The surface this binder covers is an exposed strand edge, flanked by greasy helix side chains and acidic loop residues. It belongs to a calcineurin-like phosphoesterase domain-containing protein from the Bacteroidota/Chlorobiota group. All structures and binding outcomes here are computational predictions, not experimental measurements.

Target sequence: MYDIIGDIHGHAYHLEKLLLKMGYRKKNGCYFHSERKVVFVGDFIDRGPMIREALKIARSMTENGNALAVIGNHEYNALCYHTKNERGEWMRDHSERKMLQHSETLKQFKHHVKEKICLLICRFQVSMTSEVLNYRSLKLQKS

Starting 68-residue minibinder: QEPSYRLTAIPKLKGRFIPVARVEPSPDGKTLKLTFPPSDPSEPDTEAEADSLEAAVLAVLEVKRERQ

Here is the predicted structure of the unmutated complex.
């Protein structure tokens, strides 16, 4: 059974209240449910005040098998914002608008933003990909 | 292999801080039922039906896109 959660945008306190309301409990710093898993559908970063804390909740849950996760457009845009192409150009430009949209993540992470974001979200794609592949394999076997 | 889902209505997520859908097996056990609880507890839940978890995720992503 699953609970699909999106658009956290650094609101870790609200995420924690939501998880508790949905029957999850915290054990050794990680939320879990005996019968349910969360599917995080991205947009953890930008806008809100507790981006690092929101990512830590999602990462701990995915690492312990209590959740699956995919990245959203905000995470994709952040990786591009901090990556240069072969010509030395940023894959997402640093215009004032795009810097402002990303500003809370820049502020809360300060240095090594790409590395810190990658560390927190790299496991997301592996977990979700495996679960999606298992679902597709079951459908193909039945056909 | 295309994911398939049906929304009975587009859930209104205005005023909801973190969108959520609860996923359960349908009574016949062949599909998944999505429930989108409203921000106002006096309002009824919005529901959708999905053939798979992937389809359920796509339905939620569509609801997020409609909000934007």
């Amino acid at each position: 059974m699953y609970d699909i959660i999106g658009d956290i945008h650094g609101h870790a306190y609200h995420l924690e209240k939501l998880l508790l309301k949905m029957g999850y409990r915290k054990k050794n710093g990680c939320y879990f449910h005996s019968e349910r898993k969360v599917v995080f559908v991205g947009d953890f970063i930008d806008r809100g005040p507790m981006i690092r804390e929101a990512l830590k909740i999602a990462r701990s849950m995915t690492e312990n098998g209590n959740a699956l996760a995919v990245i959203g457009n905000h995470e994709y845009n952040a990786l591009c914002y901090h990556t240069k192409n072969e010509r030395g150009e940023w894959m997402r430009d640093h215009s004032e608008r795009k810097m402002l949209q990303h500003s809370e993540t820049l502020k809360q992470f300060k240095h090594h933003v790409k590395e810190k974001i990658c560390l927190l979200i790299c496991r997301f794609q592996v977990s979700m990909t495996s679960e999606v592949l298992n679902y597709r394999s079951l459908k193909l076997q039945k056909s | 292999q295309e994911p398939s889902y049906r929304l009975t209505a587009i859930p209104k997520l205005k005023g909801r801080f973190i969108p959520v859908a609860r996923v359960e097996p349908s009574p016949d056990g062949k599909t998944l039922k999505l429930t989108f609880p409203p921000s106002d507890p006096s309002e009824p839940d919005t529901e959708a039906e999905a053939d798979s978890l992937e389809a359920a995720v796509l339905a939620v992503l569509e609801v997020k896109r409609e909000r934007q």

Binder residues 19–25 form a strand that pairs with the target's through backbone hydrogen bonds to Y2, I4 and G6. The preceding binder loop meets the target's H14–L18 helix, while a binder helix covers target I4, V39 and V41. Each round modifies the baseline, the best design so far.

## Round 1

What does I18F+V20W do? The calculation favors it, making it the baseline. Binder F18 keeps the loop's contacts with target H14, L15 and L18 and adds I5, D7 and I8. On the strand, W20 adds target I5 to L18 and M22. The rings may cover this greasy patch more fully.

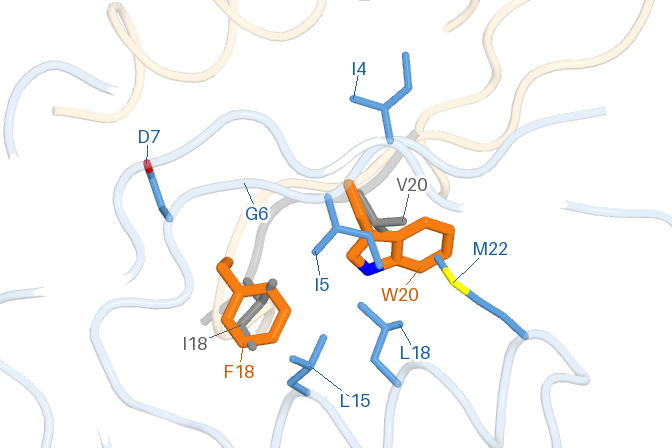
I18F+V20W beside target I5, L15, L18 and M22, with old side chains gray, new ones orange and target residues blue. Each close-up shows one of several predicted models, with close polar atoms joined by dashes; the description keeps to bonds found in a majority of the models.

## Round 2

How does F17L+P19K+P25N fare? It is disfavored. Binder L17 still touches target H11 and H14, and N25 still meets target M1. K19 trades proline's packing for a salt bridge to target D7. These contacts leave the decline unexplained.

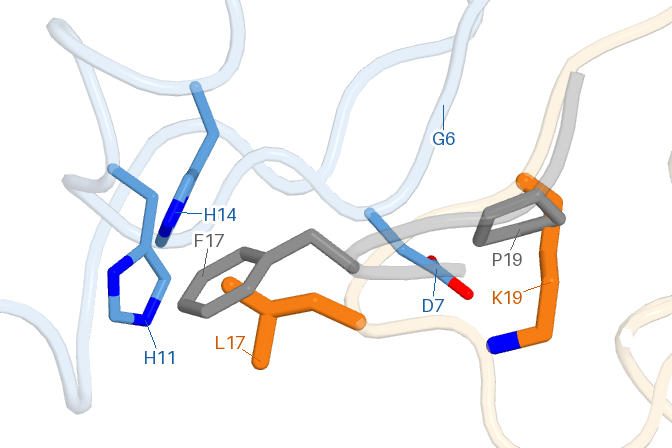
P19K and F17L with target G6, D7, H11 and H14.

## Round 3

What about F18W+P25V? The calculation disfavors the pair. Binder W18 gains target G6 but loses I8, while V25 stays against target M1. Binder K64 also loses its hydrogen bond to the target's V41 backbone. Tryptophan may fit the patch awkwardly.

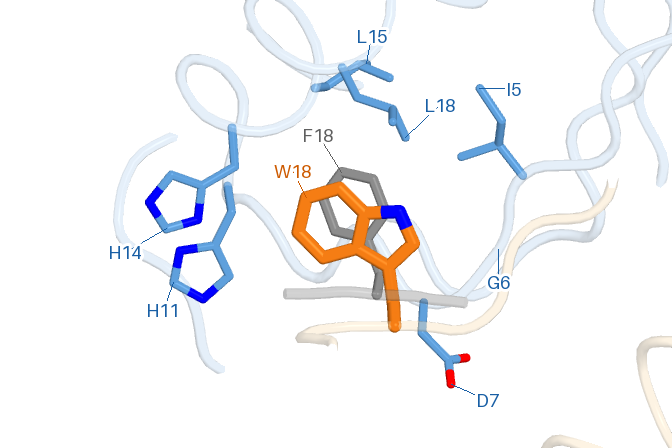
F18W with target I5, G6, H14, L15 and L18.

## Round 4

Where does F17K+P19S+R22Y lead? It is strongly disfavored, and the binder shifts. Its K17 retains the histidine contacts, and S19 hydrogen-bonds to target D7. But Y22 only grazes the target, giving up arginine's salt bridge to D3 and hydrogen bond to the M22 backbone. Binder V23 loses its bond to target R36. The missing arginine is a plausible cause.

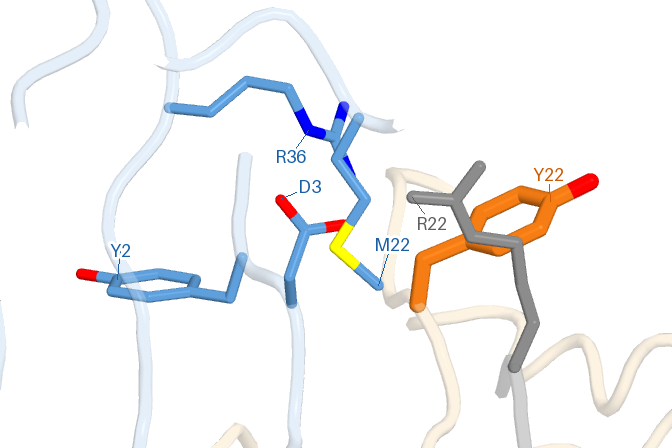
R22Y with target Y2, D3, M22 and R36.

## Round 5

What happens with Q1W+R22E? The calculation strongly disfavors it and finds no reliable placement. Binder Q1 has no stable target contact in the baseline. Glutamate at 22 might suit target R36, but it would face acidic D3, so the charge reversal is the likelier problem.

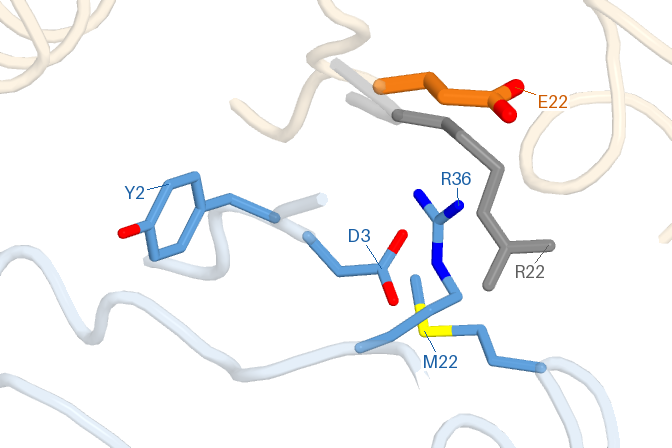
R22E with target D3, M22 and R36.

## Round 6

How does P19W+V23Y+E24W compare? It is heavily disfavored, with the binding arrangement uncertain. In the baseline, binder P19 and V23 pair with target G6 and Y2, and E24 forms a salt bridge to target R36. The aromatics remove that charge and may crowd the paired strands.

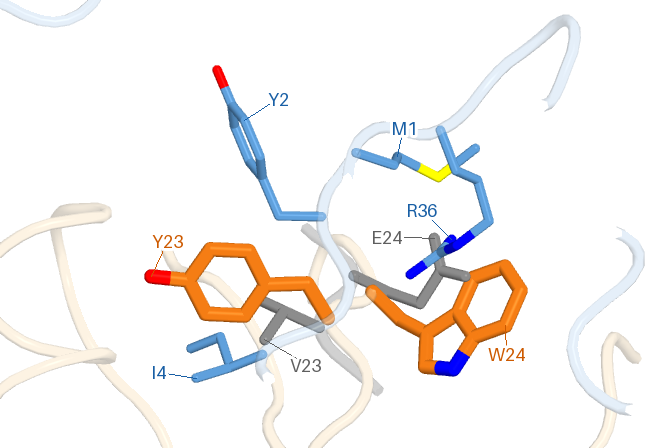
V23Y and E24W with target M1, Y2, I4 and R36.

## Round 7

Does P19K+R67N change anything? The calculation rates it about even, so the baseline stays. Binder K19 gains a salt bridge to target D7 as helix position 67 gives one up, and F18 loses target I5. Gain and loss may cancel.

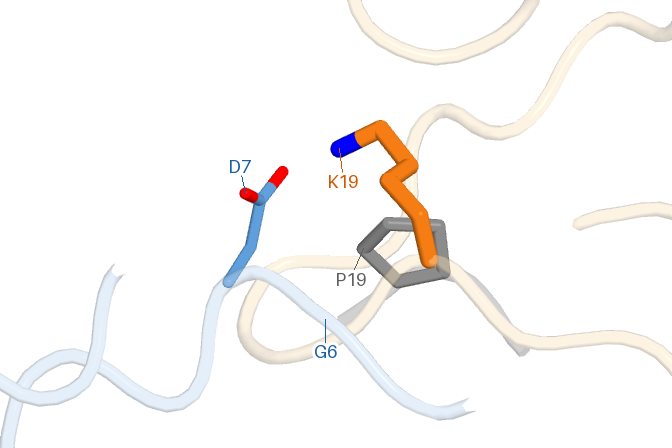
P19K with target G6 and D7.

## Round 8

What comes of F18Y+V23Y? It is strongly disfavored, and no dependable complex emerges. Tyrosine would bring a hydroxyl into binder F18's largely greasy site, and a big ring where binder V23 rests against target Y2 and I4. Either could be responsible.

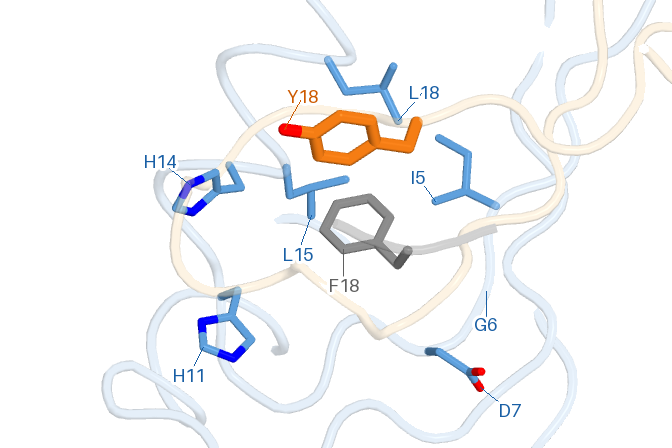
F18Y, laid onto the earlier design's pose, with target I5, H14, L15 and L18.

## Round 9

And Q1N+V57Y+K64R? The calculation disfavors this set. Binder N1 makes no lasting contact, while Y57 turns the helix's glancing contact with target I4 and V41 into packing, and F18 gains target H11. R64 preserves the salt bridges to target D7 and D43 but loses packing on D43 and the V41 backbone bond. Lysine may fit this polar spot better.

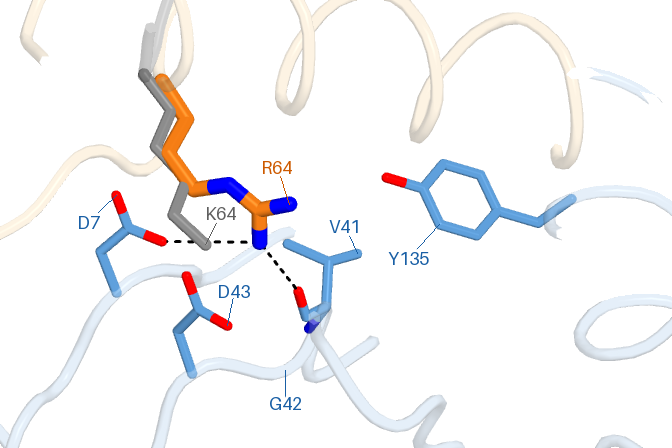
K64R with target D7, V41 and D43.

## Round 10

What is the effect of R22M+V23G? It is heavily disfavored. The binder moves, and neither strand position holds onto the target. Its loop also loses target H11, I5 and I8. Removing arginine's charge alongside valine's packing and strand preference probably undermines the pairing.

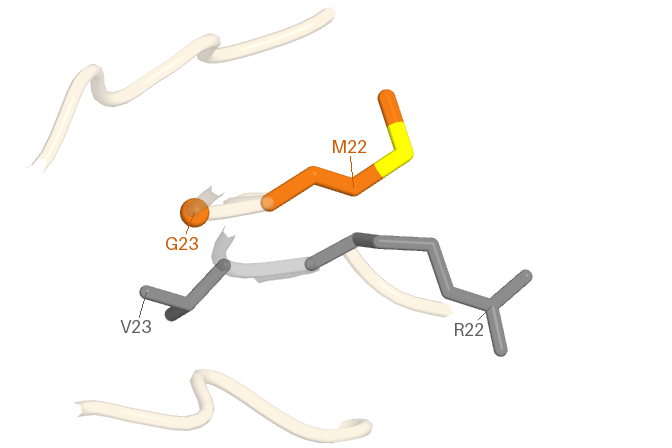
R22M+V23G, with the old binder laid onto the new pose and no target residue near enough to draw.

## Round 11

How does F18L+P19L+A56L turn out? The calculation shows no clear preference, and the baseline stands. Binder L18 touches only target I8, H14 and L18; L19 retains the G6 backbone bond; helix residue L56 finds no stable partner. As the binder shifts, its L32 gains target M1 and its K64 replaces L61 against target V41, perhaps offsetting the loop's losses.

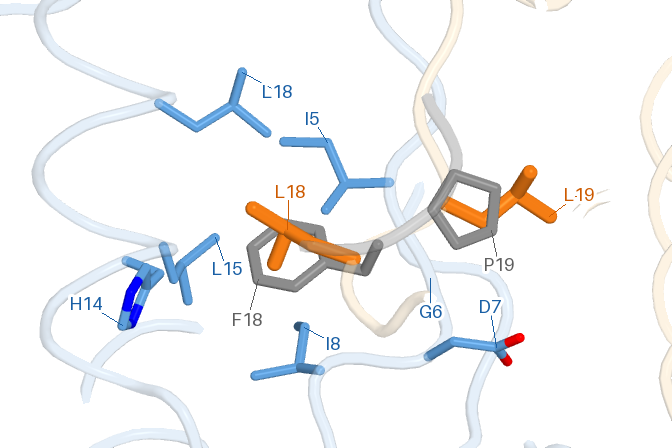
F18L and P19L with target G6, I8, H14 and L18.

## Round 12

What does W20M+A21H+V23A bring? It is strongly disfavored, with no trustworthy placement. Baseline W20 covers target I5, L18 and M22, while A21 and V23 pair with target I4 and Y2. Histidine may crowd the strand, or alanine may leave a gap at 23.

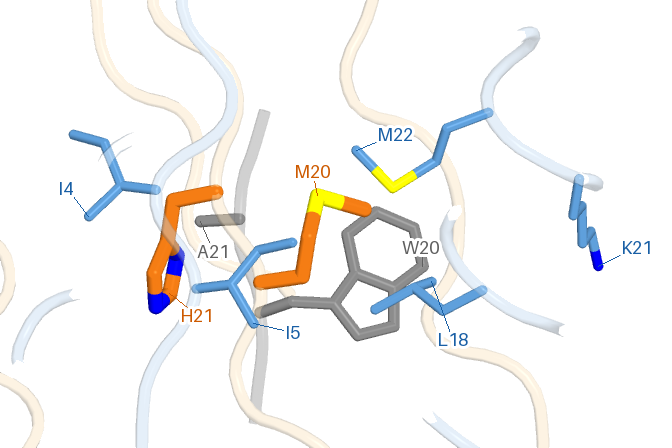
W20M and A21H with target I4, I5, L18 and M22.

## Round 13

Where does F18L+E54M land? The calculation disfavors it sharply and cannot place the binder reliably. F18L is tolerated in round 11's combination, and binder helix residue E54 only brushes target V132, so the contacts offer no clear explanation.

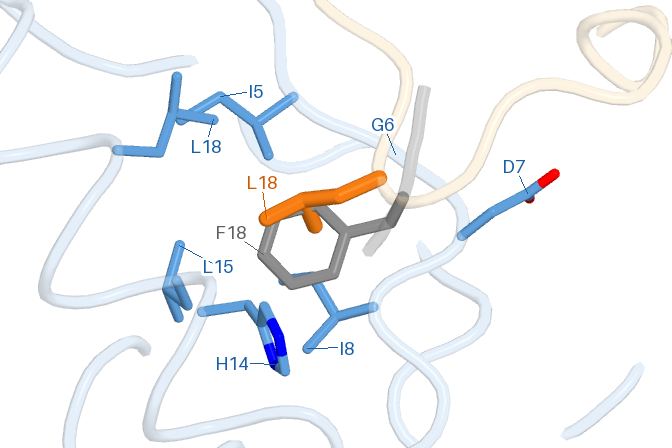
F18L with target I5, I8, H14, L15 and L18.

## Round 14

What follows from P19L+D51N? The pair is favored and becomes the baseline. Binder L19 keeps the backbone bond to target G6 without proline's packing, and F18 loses target I5. Loop position 51 has no stable contact before or after. Leucine generally suits strands better than proline, and D51N removes a negative charge, but the contacts do not explain the gain.

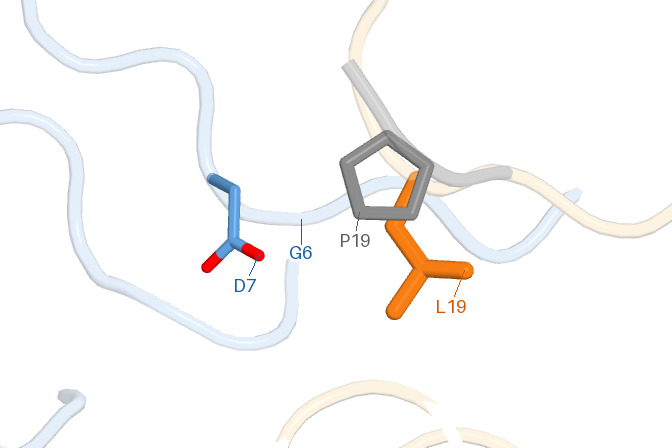
P19L with target G6 and D7.

## Round 15

How is V23I+V60G received? The calculation strongly disfavors it, leaving the binder's position unresolved. Both binder valines lie against target I4. Isoleucine adds bulk at one, while glycine strips the other's side chain and may destabilize the helix.

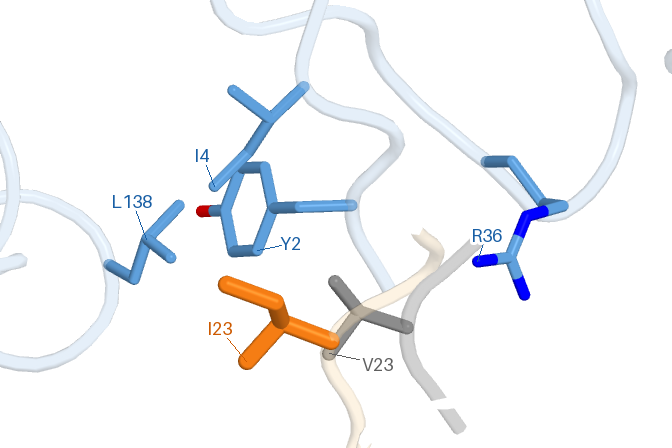
V23I with target Y2, I4 and R36.

## Round 16

What does F18I+W20V+R67L do? It is favored by the calculation and carried forward. Binder I18 holds target I8, H14, L15 and L18 but releases D7 and H11. V20 keeps only target L18, and L67 gives up the D7 salt bridge. The shrinking contacts do not explain the improvement, though they suggest round 1's rings are dispensable in this background.

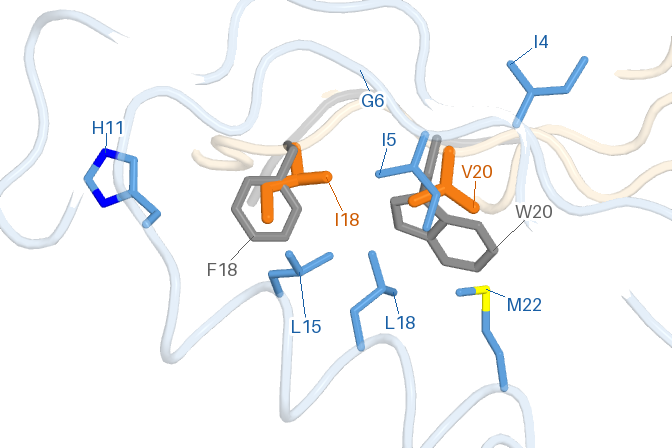
F18I and W20V with target I5, L15, L18 and M22.

## The resulting design

Round 16 gives the best design overall. With positions 18 and 20 restored, it differs from the start by P19L+D51N+R67L. The calculation strongly favors it over the start and models its interface confidently.

Final sequence: QEPSYRLTAIPKLKGRFILVARVEPSPDGKTLKLTFPPSDPSEPDTEAEANSLEAAVLAVLEVKRELQ

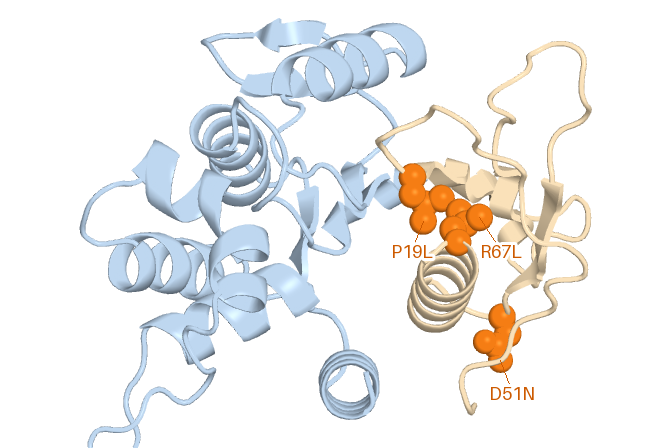
The final complex, with the target pale blue, the binder pale orange and side chains differing from the start as orange spheres.

## What this target wants

The predictions favor a binder strand whose positions 19, 21 and 23 pair with target G6, I4 and Y2. They favor keeping arginine at 22, opposite target D3, and compact valine at 23. Every variant replacing either is strongly disfavored, although each carries other replacements too.

Binder positions 18 and 20 suit hydrophobic side chains against the target helix, and isoleucine and valine suffice. Binder L53, V57 and V60 supply greasy contacts with target V39, M128 and I4. The favored design also retains binder E24 opposite target R36, and K64 between target D7 and D43.

The predictions argue against crowding the strand around 23, placing tryptophan or tyrosine at 18, or putting glycine at helix position 60. Additional salt bridges to target D7 bring no evident predicted benefit: the favored combination has leucines at 19 and 67, together with asparagine at 51.